# Reviewing a minibinder against a Mycena lectin domain

The target is a ricin B lectin domain-containing protein from Mycena, and the sequence used may represent a single domain of it.

Target sequence: MSVPCIPTGSFLLLDFLGRCLTVNITGGSVFSPVIAAQCTTLPQQTWSLQPVNHGAILVSGLSQGAGETVLLAEGSNEQAITSGNTGFGFNITCLPVGAHSVTLVDNLIGTEITLTSSQEGQSETAQVIFEPLNGSFEQIWTIVDLD

Starting binder, 92 residues: SKLVKILLAQVKAAINYYKRTGKAPPGSEKTPFLELKVQDGEHDATLRLFRLPDGSVLVEVEINGKKPIRHVIVDEKSYEELERLLEERLNQ

In silico complex, binder last:
């Protein structure tokens, strides 16, 4: 039995303006970009957690068969992407009022880097990058549990 | 329903952002300061948020082109009532 802050099944991650964290599959690459986009609940916007020793891997709903599509952080100020291989562990930190942050665990950079929607506001889509934790609303995500 | 969960999360996120930051994008009672679209395979929903003169937020949700639900958010009970109205609409 789990408490709602950390999901145990499939979920969506909504940025500070209510856009969904999305694997952008239009490029057809193994390392697809991750963006914030209109919520559609399609597999490219669904995520689940796979616990590891330090944190959890974020597994995309696009994962099928023997291959997983997982969130990957390449470095500070780099676009979030997916990989078909072993991903890095992330912490989902529970914040007041049901908000969350998603931070890379055990990175080689020595600085906490956090999932960040890179544009304030008014666009229907936004780049998602990893930036040092800075307390901004662009680093606040809302989990919507689909189960 | 899952659609209602998404819509409520969007409303909460956007209102929290504007309340906490003090940012007020251009908007009026006739022009929303935020418009979002959501699909869940069966439904096509449009969420619109309007800043009212008294500073409160009017939420407008149009689902599948039907008459929009309009509801003002002022407190936690406002969110609960919005949830009820949306679930009722989907059960019609």
């Amino acid at each position: 039995m789990s408490v709602p802050c950390i999901p145990t099944g499939s979920f969506l991650l909504l940025d500070f303006l209510g856009r969904c964290l999305t694997v952008n599959i239009t490029g057809g690459s193994v390392f697809s970009p991750v963006i914030a986009a209109q919520c559609t609940t399609l597999p490219q916007q669904t995520w689940s957690l796979q616990p590891v020793n330090h944190g959890a891997i974020l597994v995309s709903g696009l994962s099928q068969g023997a291959g997983e599509t997982v969130l990957l952080a390449e470095g500070s100020n780099e676009q979030a992407i997916t990989s078909g291989n072993t991903g890095f562990g992330f912490n989902i930190t529970c914040l007041p009022v049901g908000a969350h942050s998603v931070t890379l665990v055990d990175n080689l950079i020595g600085t906490e880097i956090t999932l960040t929607s890179s544009q304030e506001g008014q666009s229907e889509t936004a780049q998602v990058i990893f930036e040092p934790l800075n307390g901004s609303f662009e680093q606040i995500w809302t989990i919507v549990d689909l189960d | 329903s899952k659609l209602v969960k998404i819509l409520l999360a969007q409303v909460k996120a956007a209102i929290n952002y504007y309340k906490r930051t003090g940012k007020a994008p251009p908007g009026s009672e006739k022009t929303p300061f935020l418009e979002l679209k959501v699909q869940d395979g069966e439904h096509d929903a449009t969420l619109r948020l309007f800043r009212l003169p008294d500073g409160s937020v009017l939420v407008e949700v149009e689902i599948n082109g039907k008459k929009p639900i309009r509801h003002v958010i002022v407190d936690e009970k406002s969110y609960e009532e919005l949830e009820r109205l949306l679930e009722e609409r989907l059960n019609q």

The site includes the target's stretch from Leu12 to Arg19, flanked by the loop from Gln38 to Thr41, Phe137 and the acidic C-terminal tail. The starting binder lays its first helix across this surface, while its first strand runs alongside target Gln38 and Cys39. All structures and outcomes here are computed, not measured.

## Design 1: Lys2Gln

Checked in silico, Lys2Gln looks like a downgrade. Binder Lys2, at the start of the first helix, rests against target Leu146. Glutamine keeps that contact and adds a hydrogen bond to the same residue's backbone, but binder Tyr17 loses touch with target Leu17. Lysine's positive charge may suit the target's acidic tail better.

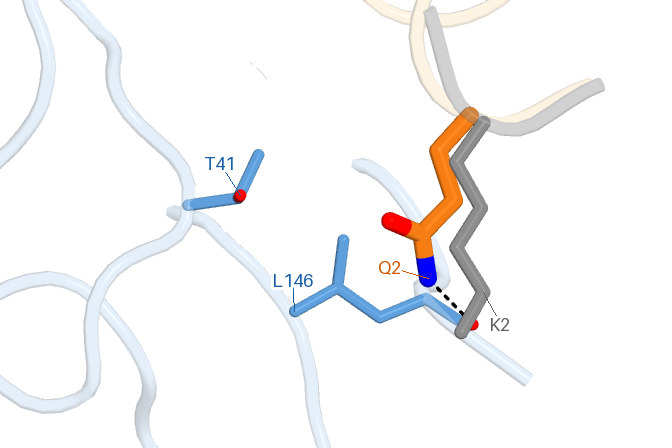
Lys2Gln near target Thr41 and Leu146, with the old side chain gray, the new one orange and target residues blue. Each close-up shows one of several predicted models, with close polar atoms joined by dashes; the text follows the consensus of the predictions, so the two can differ.

## Design 2: Tyr17Met

Tyr17Met leaves the binder's predicted hold much looser than the current lead's. From the first helix, tyrosine meets target Phe16, Leu17 and Phe137. Methionine retains the phenylalanines but loses Leu17, and new contacts from binder Asn16 to target Val97 and binder Arg20 to target Ile140 do not compensate. A broad ring probably fits this aromatic patch better than a flexible chain.

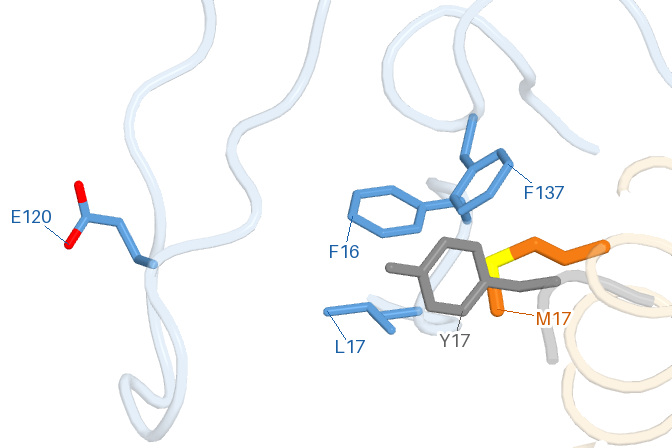
Tyr17Met with target Phe16, Leu17, Glu120 and Phe137.

## Design 3: Lys23His

The Lys23His change lowers predicted affinity. Neither side chain at this binder loop position touches the target consistently, so the contacts offer no explanation.

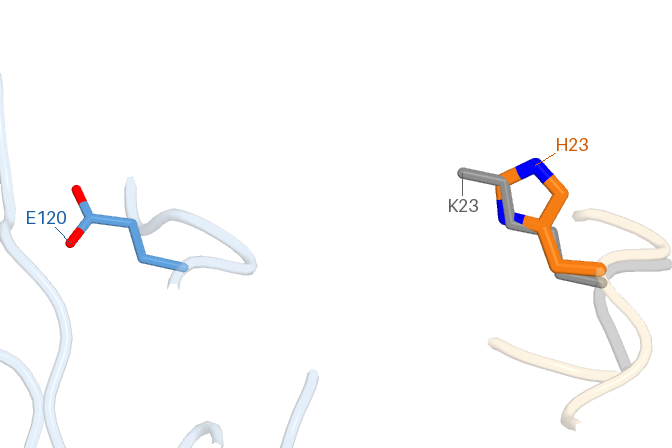
Lys23His and target Glu120.

## Design 4: Lys2Phe

In the model, Lys2Phe is a major downgrade. Although lysine lies against the hydrophobic target Leu146, phenylalanine yields no reliable bound arrangement. Both replacements here remove a positive charge, which may be their shared weakness.

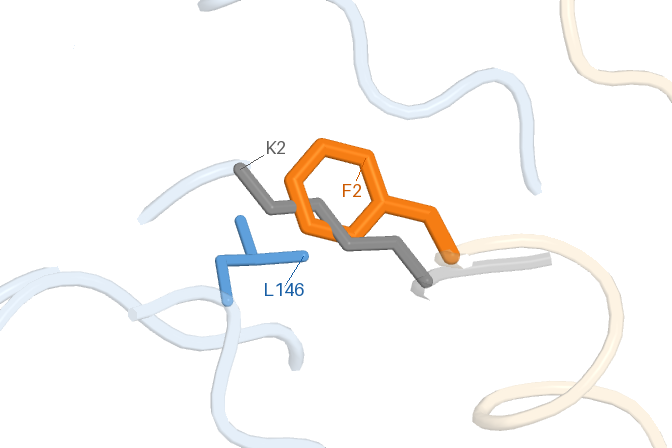
Lys2Phe beside target Leu146.

## Design 5: Leu36Phe

With Leu36Phe, the computed grip is far weaker than the current lead's. Leucine reaches from the binder's first strand to target Gly18, and the variant cannot be placed with confidence. Glycine lets a partner come right up to the backbone, where a rigid ring may be too bulky.

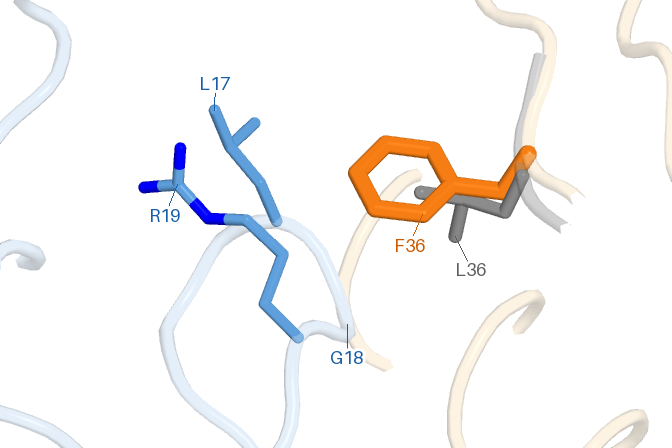
Leu36Phe with target Leu17, Gly18 and Arg19.

## Design 6: Ala9Met

Ala9Met sharply reduces predicted affinity. This alanine in the binder's first helix only grazes target Leu14, Thr142 and Val144, yet methionine leaves the docking uncertain. Light contact need not mean spare room, and the helix probably sits too close here for a long side chain.

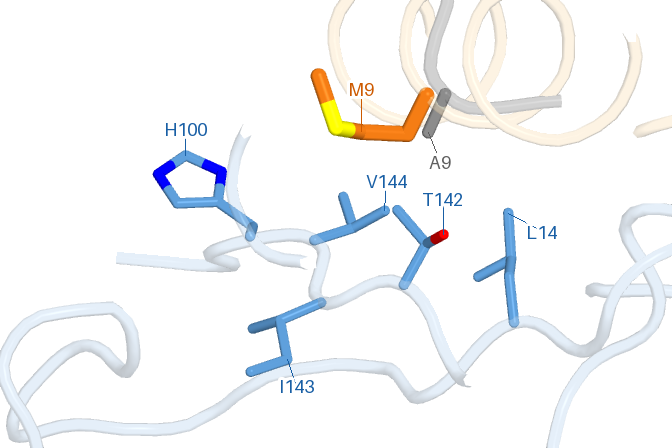
Ala9Met with target Leu14, His100, Thr142, Ile143 and Val144.

## Design 7: Arg20Gln

Tested computationally, Arg20Gln looks like a wash. Near the end of the binder's first helix, glutamine leans on target Phe137 as arginine does. The contact appears not to need a positive charge.

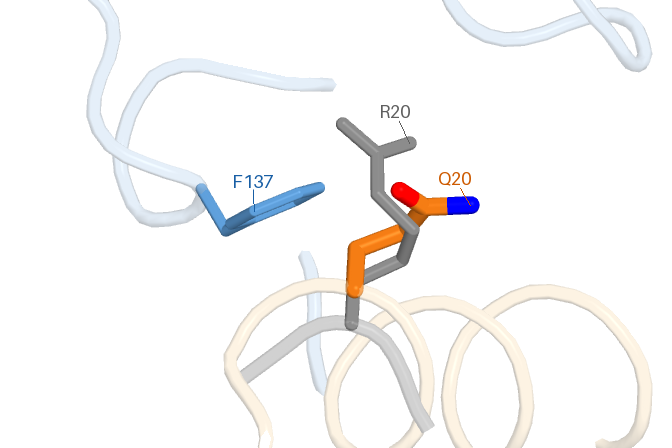
Arg20Gln beside target Phe137.

## Design 8: Ile6Phe

Ile6Phe leaves the modelled hold far looser. Isoleucine, on the binder's first helix, nestles against target Leu12 and Cys39, whereas phenylalanine gives no trustworthy complex. Both are hydrophobic, so size and shape are the likely problem.

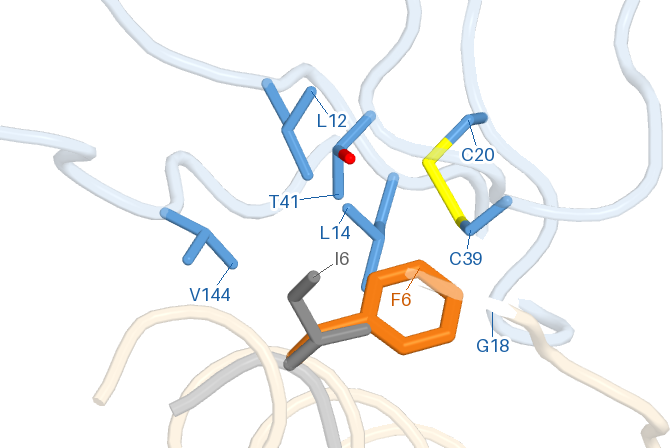
Ile6Phe overlaid on the earlier design's pose, with target Leu12, Leu14, Gly18, Cys20, Cys39, Thr41 and Val144.

## Design 9: Lys37Ile

The Lys37Ile change is predicted to cost a great deal of affinity. Lysine on the binder's first strand lies along target Gln38, and with isoleucine the model finds no convincing placement. A short, branched hydrocarbon may be a poor partner for this polar edge.

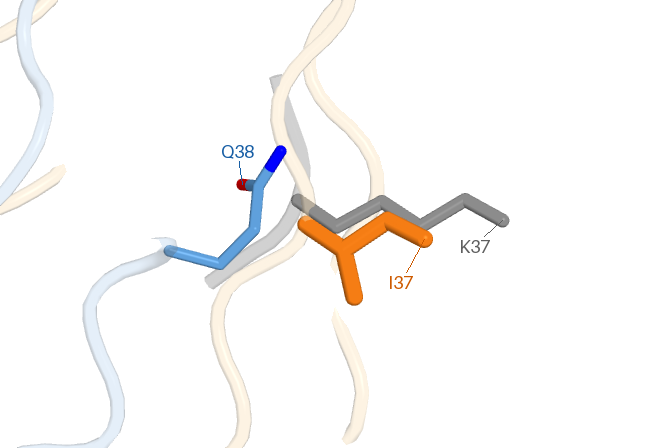
Lys37Ile beside target Gln38.

## Design 10: Gln39Leu

In silico, Gln39Leu is a large step down. The backbone hydrogen bond from this binder strand position to target Cys39 survives, while binder Tyr17 loses contact with target Leu17. That hardly explains the size of the drop, though a polar side chain may better suit the target's threonine-bearing loop.

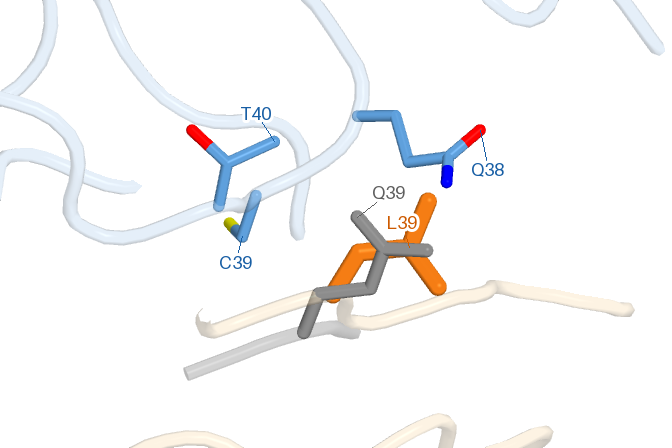
Gln39Leu with target Gln38, Cys39 and Thr40.

## Design 11: Arg20Glu

Arg20Glu leaves the predicted hold about where the current lead has it. Glutamate also rests on target Phe137. With positive, neutral and negative residues performing alike, the contact plausibly comes from the hydrocarbon stem they share.

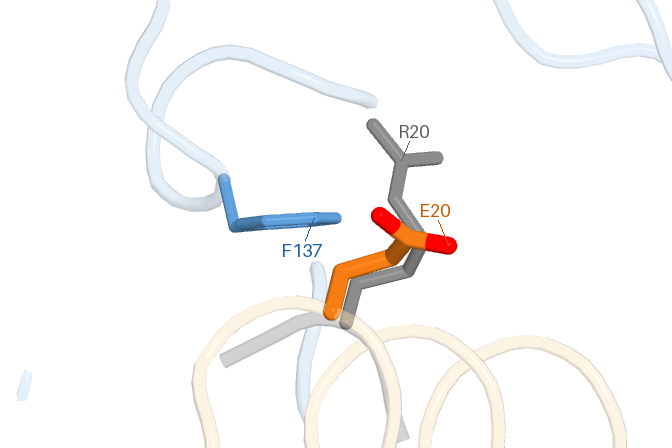
Arg20Glu beside target Phe137.

## Design 12: Leu34Ile

The Leu34Ile change weakens predicted binding. Both isomers, on the binder's first strand, merely brush target Leu17, so the contacts do not account for the difference. Branching closer to the backbone might disturb local packing.

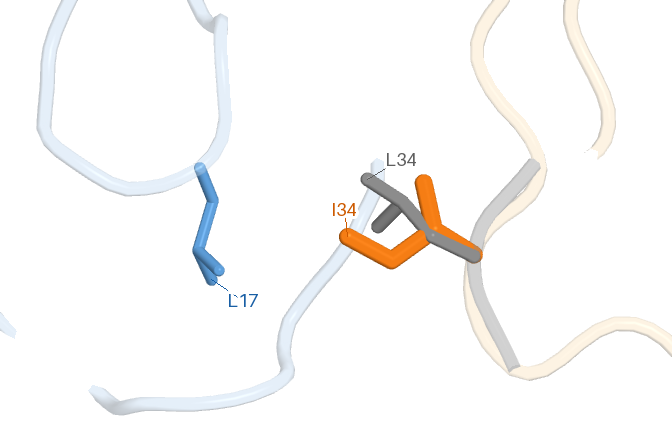
Leu34Ile beside target Leu17.

## Design 13: Ala14Val

Checked computationally, Ala14Val looks like an upgrade. Alanine in the binder's first helix only skims target Phe16, while valine settles against target Leu17. Binder Gln10 gains contact with target Leu14, and binder Tyr17 gives up its own with Leu17. The extra methyl groups likely fill a small hydrophobic gap. This design becomes the current lead, and Val14 is carried forward.

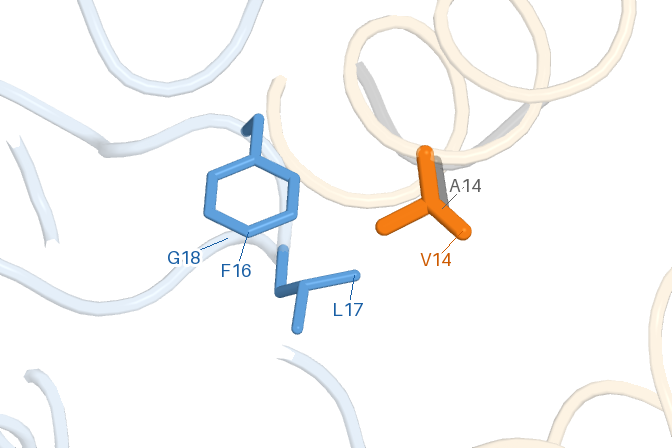
Ala14Val with target Phe16, Leu17 and Gly18.

## Design 14: Leu34Phe

Leu34Phe makes the predicted hold much looser than that of the Val14 lead. Leucine's faint contact with target Leu17 gives way to a complex that cannot be modelled reliably. Together with the isoleucine result, this suggests a position sensitive to shape, where hydrophobicity alone is not enough.

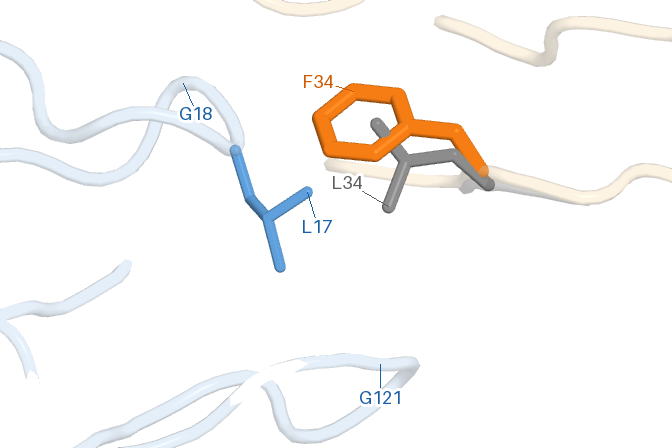
Leu34Phe overlaid on the earlier design's pose, with target Leu17, Gly18 and Gly121.

## Design 15: Asp40Asn

The Asp40Asn change reduces computed affinity. Either residue in this binder loop makes only glancing contact with target Thr40 and Thr41, but binder Lys5 loses its hydrogen bond to the backbone of target Asp145. The negative charge may help organize this end of the binder.

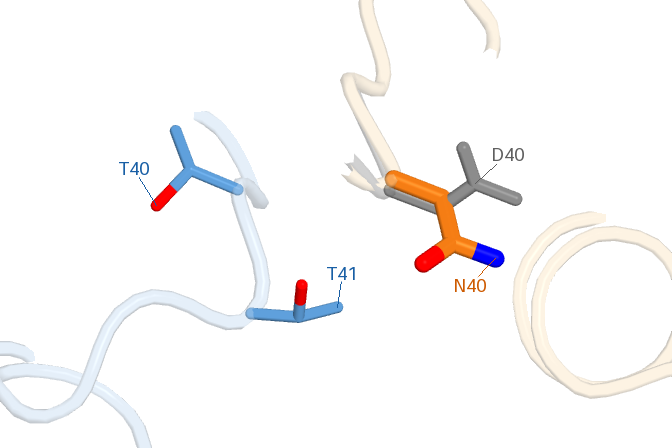
Asp40Asn with target Thr40 and Thr41.

## Design 16: Lys37Gln

Modelling marks Lys37Gln as a downgrade. Lysine's packing against target Gln38 is exchanged for a hydrogen bond from the binder's backbone to that residue. Since glutamine and isoleucine both fall short, lysine's reach or charge probably matters, perhaps because target Glu124 is nearby.

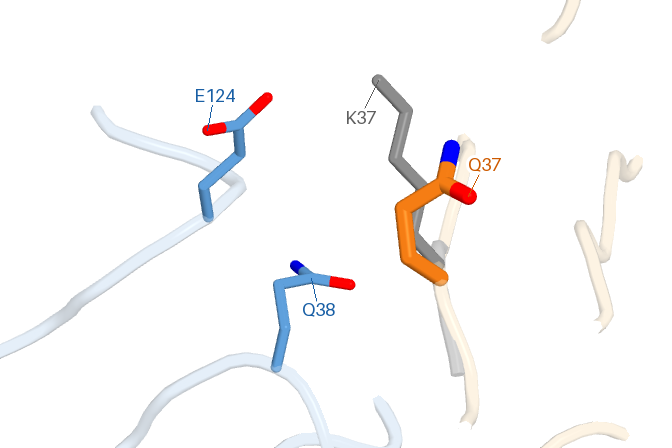
Lys37Gln with target Gln38 and Glu124.

## Design 17: Ala13Ile

Ala13Ile tightens the predicted hold relative to the current lead. Alanine, midway along the binder's first helix, hardly reaches target Asp15, Phe16 and Thr142, while isoleucine sits firmly against target Leu14, Phe16 and Thr142. Binder Lys37 gains a backbone hydrogen bond to target Gln38, and binder Gln10 loses contact with target Leu14. Isoleucine appears to fill a largely nonpolar hollow. Ile13 joins Val14 in the current lead.

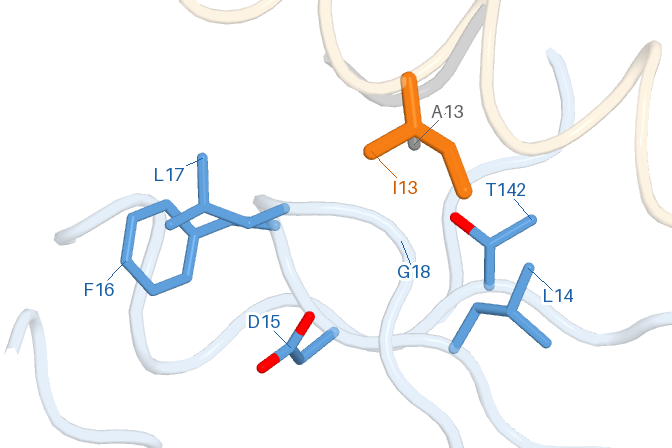
Ala13Ile with target Leu14, Asp15, Phe16, Leu17, Gly18 and Thr142.

## Design 18: Leu34Pro

The Leu34Pro change is expected to compromise affinity. Proline loses leucine's light touch on target Leu17. Binder Lys37 and Val38 gain packing with target Gln38 and Cys39, but binder Gln10 and Val14 lose theirs with target Gly18 and Leu17, and binder Tyr17 loses a hydrogen bond to target Gln119. Proline may distort the strand and shift the helix. As with the other replacements here, leucine's shape seems to matter.

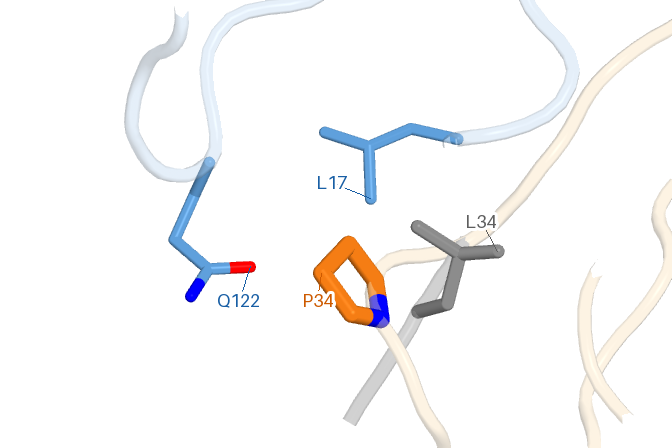
Leu34Pro with target Leu17 and Gln122.

## What this target wants

The best design is design 17, carrying Ala13Ile/Ala14Val. It has a confidently modelled interface and is predicted to bind far better than the starting binder.

Final sequence: SKLVKILLAQVKIVINYYKRTGKAPPGSEKTPFLELKVQDGEHDATLRLFRLPDGSVLVEVEINGKKPIRHVIVDEKSYEELERLLEERLNQ

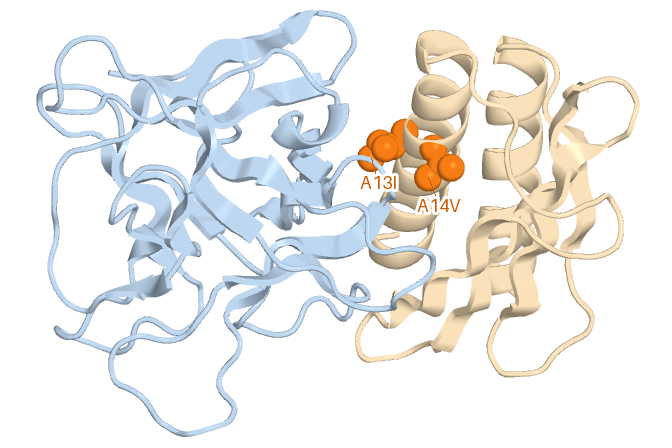
The final complex, with the target pale blue, the binder pale orange and the side chains that differ from the start as orange spheres.

The predictions favor a helix with closely fitted hydrophobic side chains. Binder Ile6 meets target Leu12 and Cys39, Ile13 covers target Leu14, Phe16 and Thr142, and Val14 reaches target Leu17. The ring of binder Tyr17 engages target Phe16 and Phe137, with a hydrogen bond to Gln119. Binder Arg20 and Thr21 also touch Phe137, and position 20 accepts glutamine or glutamate.

Around this core, the modelled interface uses backbone hydrogen bonds: binder Lys5 to the backbone of target Asp145 and Asp147, Gln10 to that of target Gly18, and the strand's backbone at Lys37 and Gln39 to target Gln38 and Cys39. The predictions favor keeping the binder's lysines at 2, 23 and 37, glutamine at 39, aspartate at 40 and leucines at 34 and 36.

They disfavor phenylalanine at binder positions 2, 6, 34 and 36, methionine at 9 and 17, and hydrophobic replacements for Lys37 or Gln39. Added bulk pays in these models only as compact, branched side chains at 13 and 14, where the helix appears to have room to fill.